User: The target is a bacterial protein of the barstar superfamily: MAQVTFDTASVRDWQSFHDVSMRTFGFPNFYGRNMNAWIDCLTYLDEGDGMSSFILGPDELLHIHVPDFAIFAARLPDVSSAFLDCVAFANQRYVEREGTSRLSLVLQ

The starting antibody Fv is: VH: QVQLVQSGAEVKKPGASVKVSCKASGYTFTRYYMNWVRQAPGQGLEWMGDIDLKRGTTQYDKKFQGRVTMTRDTSISTAYMELSRLRSDDTAVYYCARVPRGQRGNPDMGVWGQGTTVTVSS VL: DIQMTQSPSFLSASVGDRVTITCRASQGIYNELAWYQQKPEKAPKRLIYAASNLDSGVPSRFSGSGSGTEFTLTISSLQPEDFATYYCQQDFFPPWTFGQGTKLEIK

A model of the two together, with the target as the first chain:
Amino acid sequence: MAQVTFDTASVRDWQSFHDVSMRTFGFPNFYGRNMNAWIDCLTYLDEGDGMSSFILGPDELLHIHVPDFAIFAARLPDVSSAFLDCVAFANQRYVEREGTSRLSLVLQ
Amino acid sequence: QVQLVQSGAEVKKPGASVKVSCKASGYTFTRYYMNWVRQAPGQGLEWMGDIDLKRGTTQYDKKFQGRVTMTRDTSISTAYMELSRLRSDDTAVYYCARVPRGQRGNPDMGVWGQGTTVTVSS
Amino acid sequence: DIQMTQSPSFLSASVGDRVTITCRASQGIYNELAWYQQKPEKAPKRLIYAASNLDSGVPSRFSGSGSGTEFTLTISSLQPEDFATYYCQQDFFPPWTFGQGTKLEIK
């Protein structure tokens, strides 16, 4: 079972959001540090091409645990909204490509 | 030296198809998307779609869905855009522009082809 | 689709002037906006990405600001070579829509 914890406590602004994202998902050192690149990197979890630390098998999900989400959302509403939207956008790309989602959020 | 070199100008009649090529050099072709953007005379820029040059998967603006086909040949580092059932309002300059995989829309849509003029006239 | 609206459509200014062009998105796009310069019969050239980051080799008189739905491109001291049409583009969610353009004329 593939799973990660997104360290919301370390996110203070857009810069640290991208730092935590790179650390959490293993984005490459050329990662563009924008939400388009974030979505792009997460749409290749089933490939071993260096866009993330994962190679998901058929029908395998990545479970993303998000501790203290309510506190995170209250503290950084723009960042937390972008996080939720962009998980949904990445999943839409998987649905269009292969008929199923690959990302599962566990808000805690 | 990073370059995108496009095929030459085309003159077509309404109802025909056109296929524009974009040959890349100076970098690893399959680490990029290729985007296609057109510009009608005196008009603004219009994004048409892109292709993942490694996978060959595409996404198109709804305006062109059903008329556009984007392909590539990785053996010669060349991307293609084909637009069918041409109308006079498809008269435009067609550009290719690359975007790195993992950086889509950020800093590297700075490499564009020179443009290909397509004229559709009866 | 996310619509991008630029203002003004035309702008006439003198060398040395400070020029501001605005771009408004139909929904929030965070900082996912680029600015392009296009001269006649040339491919567009990106000036700014992620709303405020200057592209390599772009003169420091160019700057960008904004987030959410409202963005600006500023040229602090207009030069003769800045005569061009300027476009914003959102790169948050496909289709990667462009603004309609601002044609900058030098008096």

Advisor: Every structure and binding outcome here is computed rather than measured.

User: Numbering each chain sequentially, with H: for heavy, L: for light and target residues unprefixed, do H:R55L and H:R101Y weaken or strengthen the grip?

Advisor: They are predicted to weaken it, so the start remains the baseline for the next round. H:Arg55 in CDR-H2 forms salt bridges with Asp46 and Glu47, and H:Arg101 in CDR-H3 with Glu47 and Asp49. Uncharged replacements cannot keep these, a possible explanation, although the variant has no reliable pose.

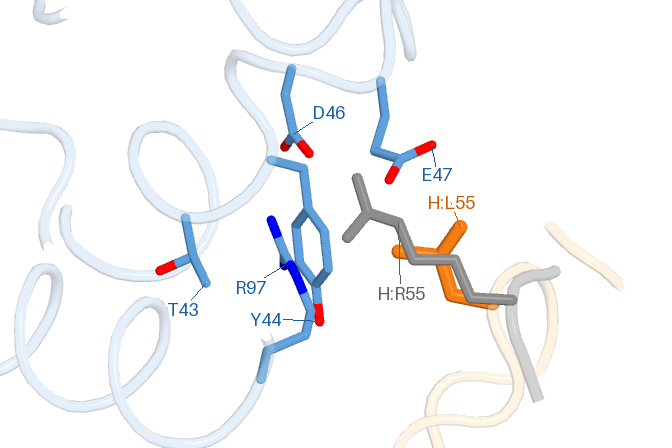
H:R55L near Tyr44, Asp46, Glu47 and Arg97, with the old side chain gray, the new orange and target residues blue. Dashes in these pictures mark polar contacts in a single prediction; the discussion ignores those that don't recur across predictions.

User: Would H:N106R bind any differently from the baseline?

Advisor: No, predicted binding is about the same, and the baseline stays. In CDR-H3, asparagine hydrogen-bonds to the Gly32 backbone and rests against Asn34. Arginine loses that bond but lies against both residues, apparently an even trade.

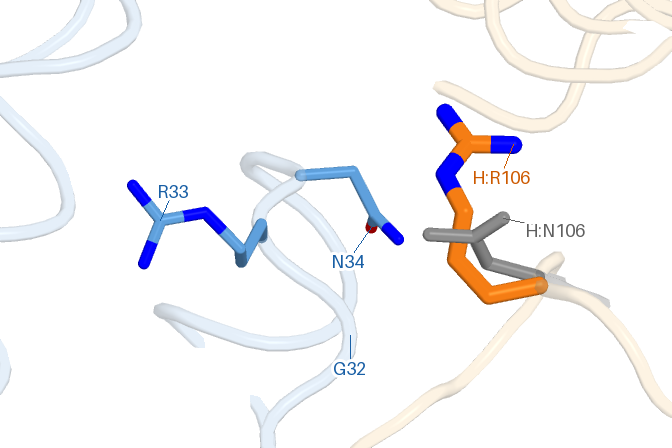
H:N106R beside Gly32, Arg33 and Asn34.

User: Is L:N31H with L:E32D likely to gain or lose affinity?

Advisor: It is predicted to gain, and becomes the baseline. In CDR-L1, L:Asn31 has no stable contact, whereas histidine nestles against Trp14, His18, Asn34 and Met35, hydrogen-bonding to His18 and the Arg33 backbone. The shorter L:Asp32 keeps glutamate's bond to the Met35 backbone and adds one to that of Asn36. Either replacement could be responsible.

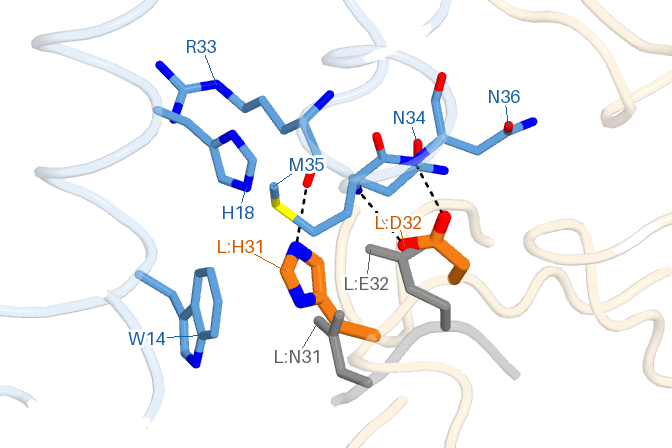
L:N31H and L:E32D with Trp14, His18 and Arg33 through Asn36.

User: Do H:Y33S, H:R55F and H:G102S loosen or tighten the grip?

Advisor: They loosen the modelled grip and are dropped. Serine loses the hydrogen bonds from H:Tyr33 in CDR-H1 to Asp40 and Tyr44. H:Phe55 still meets Tyr44 and Arg97 but cannot form salt bridges, and H:Ser102 exchanges a backbone bond to Asp40 for contact with Ala37. The pose also shifts.

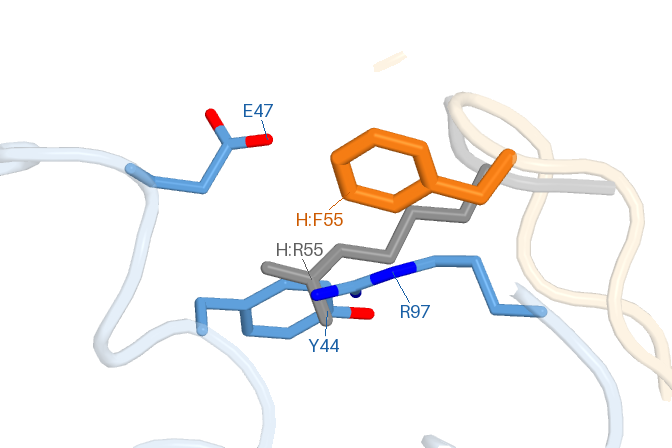
H:R55F near Tyr44, Glu47 and Arg97, with the old binder laid onto the new pose.

User: Would H:K54D with H:R101L change binding?

Advisor: Yes, predicted binding is far weaker, so the baseline stays. H:Lys54 loses its salt bridge to Glu47, and H:Leu101 only grazes Asp40 and Tyr44 instead of pairing with Glu47 and Asp49. The pose moves, perhaps because removing positive charges while adding a negative one suits this acidic loop poorly.

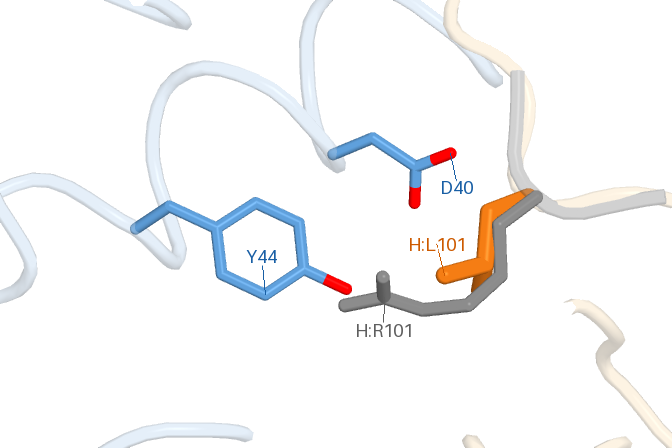
H:R101L near Asp40 and Tyr44, with the old binder laid onto the new pose.

User: Should H:M109P, L:D32N and L:W96L raise or lower affinity?

Advisor: They are expected to lower it and are not kept. L:Asn32 loses the bonds to the Met35 and Asn36 backbone, which may favor a charged acceptor. In CDR-L3, the smaller L:Leu96 hardly reaches Asn36, where tryptophan rests, and H:Pro109 loses methionine's faint contact with Phe30.

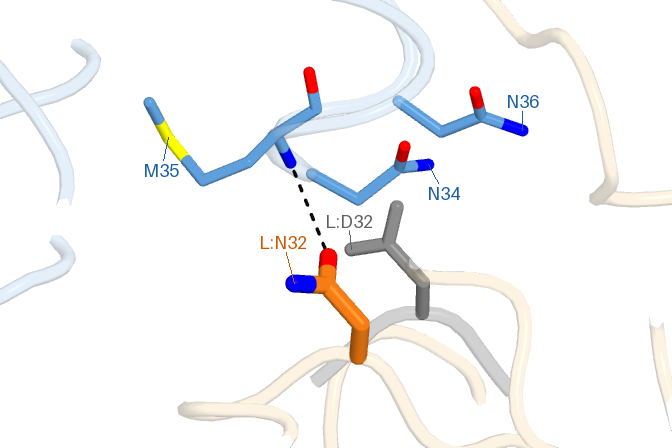
L:D32N beside Asn34, Met35 and Asn36.

User: Do H:Q103Y, H:M109D and L:D32E weaken or strengthen the hold?

Advisor: They weaken the computed hold, leaving the baseline in place. H:Tyr103 leans on Gly32 without glutamine's hydrogen bonds to Gly32 and Asp40, and H:Asp109 finds no lasting partner. L:Glu32 keeps its charge but loses the Asn36 bond, suggesting that length matters there. L:His31 also loses its bond to His18.

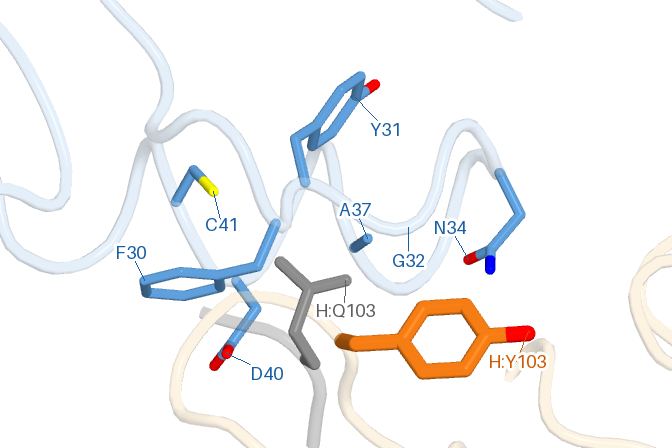
H:Q103Y among Phe30, Tyr31, Gly32 and Asp40.

User: Would a variant with H:R101N, L:Y30R and L:D32E bind differently?

Advisor: Yes, far more weakly in the prediction, and it is discarded. It gives up the H:Arg101 salt bridges and the L:Tyr30 side chain, which sits against Met35 and Ala82 and hydrogen-bonds to Asp85, while lengthening L:Asp32 again. Without a dependable pose, the new contacts are unknown.

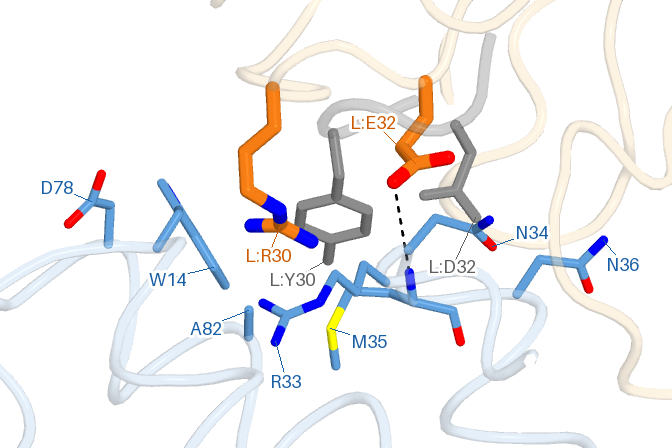
L:Y30R and L:D32E near Trp14, Met35, Asn36 and Ala82.

User: Is H:R104F with L:D32T likely to gain or lose affinity?

Advisor: A large loss is predicted, so neither carries forward. H:Arg104 bonds through its backbone to Asn36 and Asp40, and L:Asp32 holds the backbone of Met35 and Asn36. Neutral, branched threonine may be a poor substitute for the carboxylate, but the pose is too uncertain to assign blame.

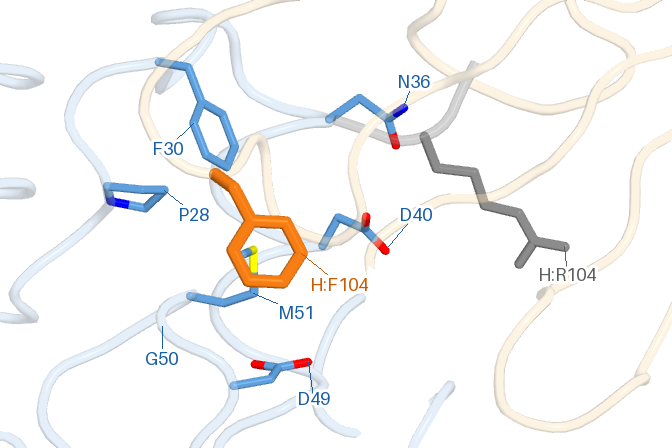
H:R104F near Phe30, Asn36 and Asp40, with the variant laid onto the earlier design's pose.

User: This round combines H:R104V, L:H31N and L:F92L. Do they weaken or strengthen the grip?

Advisor: Neither, as the predicted grip is essentially unchanged, and the baseline stays. H:Val104 trades backbone bonds to Asn36 and Asp40 for contact with Phe30 and Tyr31. L:Asn31 keeps the Arg33 backbone bond but leaves Trp14, His18 and Met35. L:Leu92 retains Met35 while releasing Cys86 and Phe89, and L:Phe93 picks up Phe89. Gains and losses may cancel.

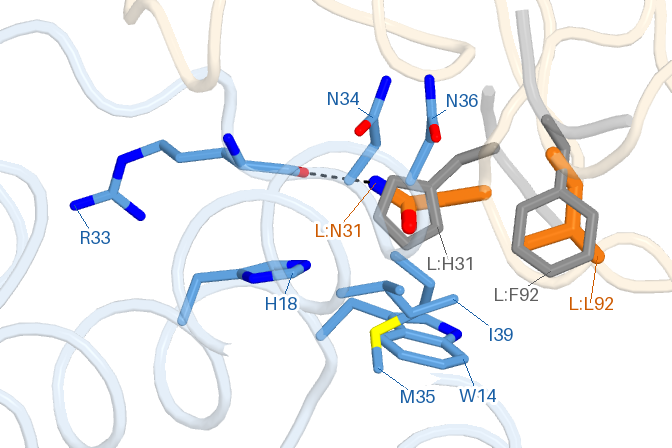
L:H31N and L:F92L near Trp14, His18, Arg33 and Met35.

User: Would L:D32Y and L:D91K leave binding any different?

Advisor: Yes, it is predicted to be far weaker, and the baseline stands. Both aspartates bond to Asn36, L:Asp91 through its own backbone in CDR-L3. A bulky ring and a reversed charge could disrupt that arrangement, though no trustworthy pose shows how.

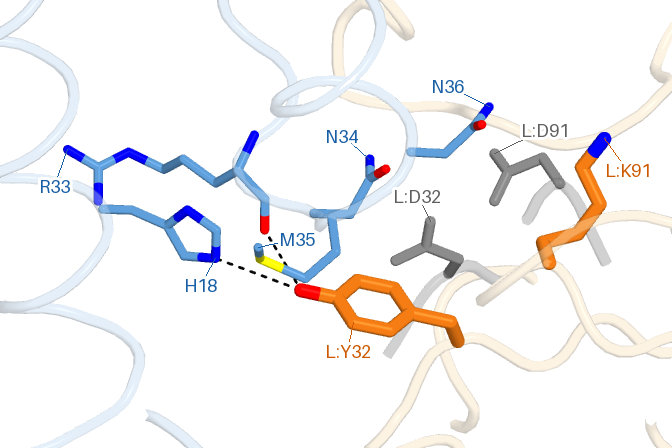
L:D32Y and L:D91K near His18 and Arg33 through Asn36.

User: Is H:R31H with L:Y30N likely to gain or lose affinity?

Advisor: Likely neither; computed affinity holds, and the baseline is kept. H:His31 loses arginine's bond to the Asp49 backbone, and L:Asn30 meets Trp14 instead of Met35, Ala82 and Asp85. The pose shifts, bringing H:Arg55 against Glu47 and H:Thr57 against Arg97, which may compensate.

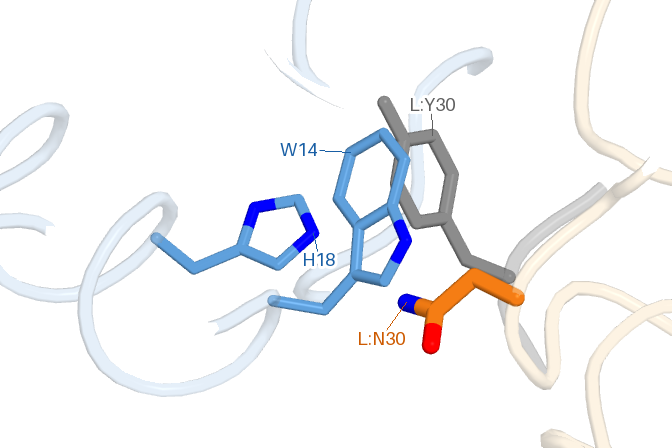
L:Y30N near Trp14 and His18, with the old binder laid onto the new pose.

User: Do H:Y33I, H:R104S and L:Y30K loosen or tighten the grip?

Advisor: They greatly loosen the modelled grip and are dropped. Isoleucine has no hydroxyl to offer Asp40 and Tyr44, and lysine puts a flexible, charged chain where a ring covers Met35 and Ala82. Serine could in principle keep the backbone bonds of H:Arg104. Losing a tyrosine on each chain may be too much, but no convincing pose emerges to confirm it.

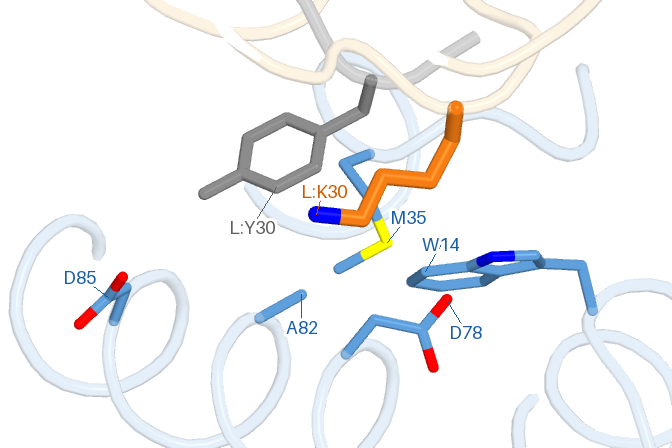
L:Y30K near Trp14, Met35, Ala82 and Asp85.

User: Would H:G105E, L:Y30W and L:F92M change binding?

Advisor: Yes, it is expected to be weaker, so none is kept. L:Trp30 lies against Trp14, Gln15 and His18, away from tyrosine's site and its Asp85 bond. L:Met92 keeps Met35 but swaps Cys86 and Phe89 for Trp14, while H:Glu105 meets Gly32, whereas glycine only brushes Asn36. The pose shifts and heavy-chain bonds to Gly32 and Asp49 disappear, perhaps to accommodate the added bulk.

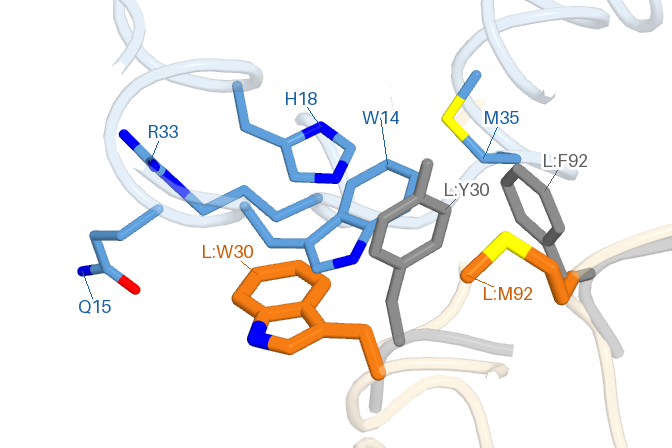
L:Y30W and L:F92M near Trp14, Gln15, His18 and Met35, with the old binder laid onto the new pose.

User: Is L:F92L alone likely to gain or lose affinity?

Advisor: It is predicted to gain, and joins the baseline. Phenylalanine spans Met35, Cys86 and Phe89, whereas leucine keeps only Met35. L:His31 leaves Met35, but L:Phe93 now reaches Phe89, so the smaller side chain may let CDR-L3 settle better on this hydrophobic patch. Its companions in the earlier round, H:R104V and L:H31N, probably mask that benefit.

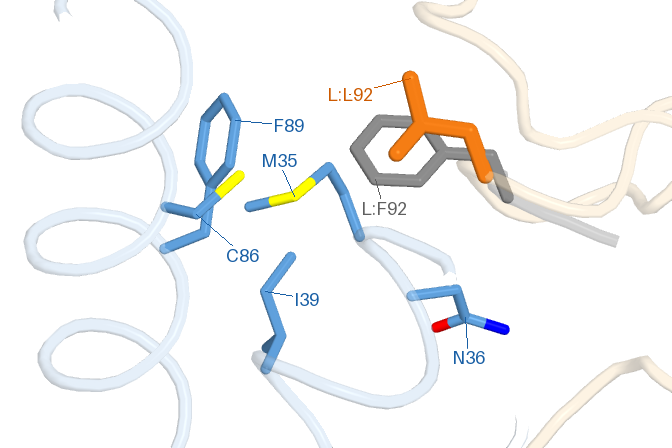
L:F92L among Met35, Asn36, Ile39, Cys86 and Phe89.

User: Do H:L53P, H:R101Y and H:Q103L weaken or strengthen the grip?

Advisor: They strengthen the predicted grip, and all three enter the baseline. H:Tyr101 gives up the salt bridges to Glu47 and Asp49 and merely skims Asn36. H:Leu103 rests on Asp40 without glutamine's hydrogen bonds, and neither residue at H:53 makes a stable contact. The pose shifts, breaking the bonds from H:Tyr33 and H:Asp52 to Tyr44, while L:Tyr30 presses against Asp85 and L:Asn53 bonds to Gln15. The replacements' own contacts do not explain the gain; a better-seated light chain might.

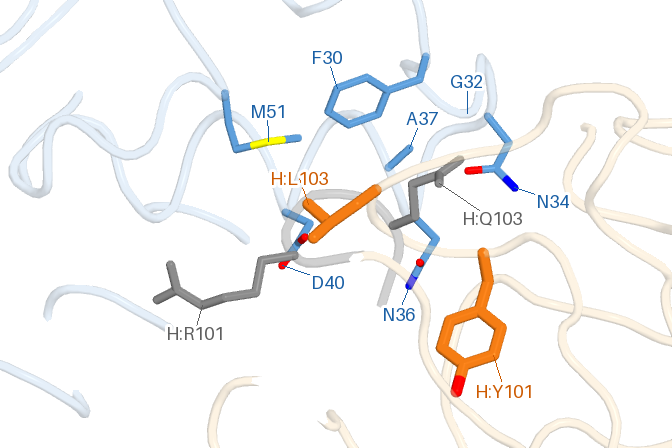
H:Q103L and H:R101Y near Phe30, Asn36, Ala37 and Asp40.

User: Which design is best overall?

Advisor: It carries L:N31H, L:E32D, L:F92L, H:L53P, H:R101Y and H:Q103L, and is predicted to bind far better than the start, with a confidently modelled interface.

Its sequences are: VH: QVQLVQSGAEVKKPGASVKVSCKASGYTFTRYYMNWVRQAPGQGLEWMGDIDPKRGTTQYDKKFQGRVTMTRDTSISTAYMELSRLRSDDTAVYYCARVPYGLRGNPDMGVWGQGTTVTVSS VL: DIQMTQSPSFLSASVGDRVTITCRASQGIYHDLAWYQQKPEKAPKRLIYAASNLDSGVPSRFSGSGSGTEFTLTISSLQPEDFATYYCQQDLFPPWTFGQGTKLEIK

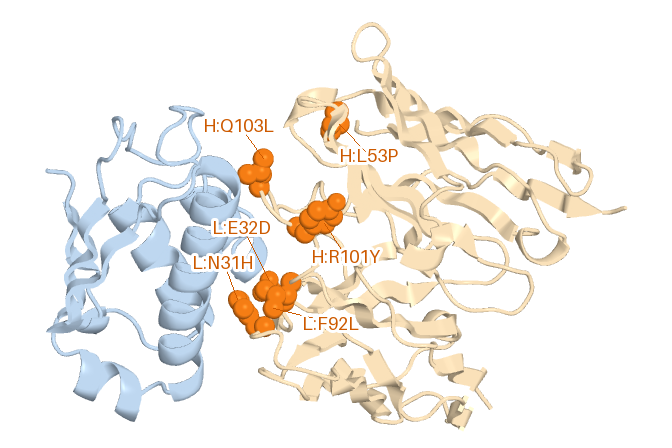
The final complex, with the target pale blue, the binder pale orange and side chains that differ from the start as orange spheres.

User: What does this target want from a binder?

Advisor: The predictions favor a light chain fitted around Met35 and Asn36. That means a short carboxylate at L:32 for their backbone, histidine at L:31 for Trp14 and His18, and tyrosine at L:30 to cover Met35 and Ala82 and bond to Asp85. Leucine at L:92, with L:Phe93 on Phe89, is the only gain traced to a single replacement.

The heavy chain contributes a positive charge at H:55 for Glu47, a backbone bond from H:Gly102 to Asn36, leucine at H:103 against Asp40, and H:Arg31 and H:Arg104 against Phe30. Arginine at H:101 seems useful in the earlier pose but is dispensable when tyrosine arrives with H:Pro53 and H:Leu103.

The predictions disfavor replacing L:Asp32 or H:Tyr33, stripping the positive charge from H:54 or H:55, and putting a positive charge or tryptophan at L:30, where asparagine is tolerated. Each of these cautions is inferred from rounds with several replacements.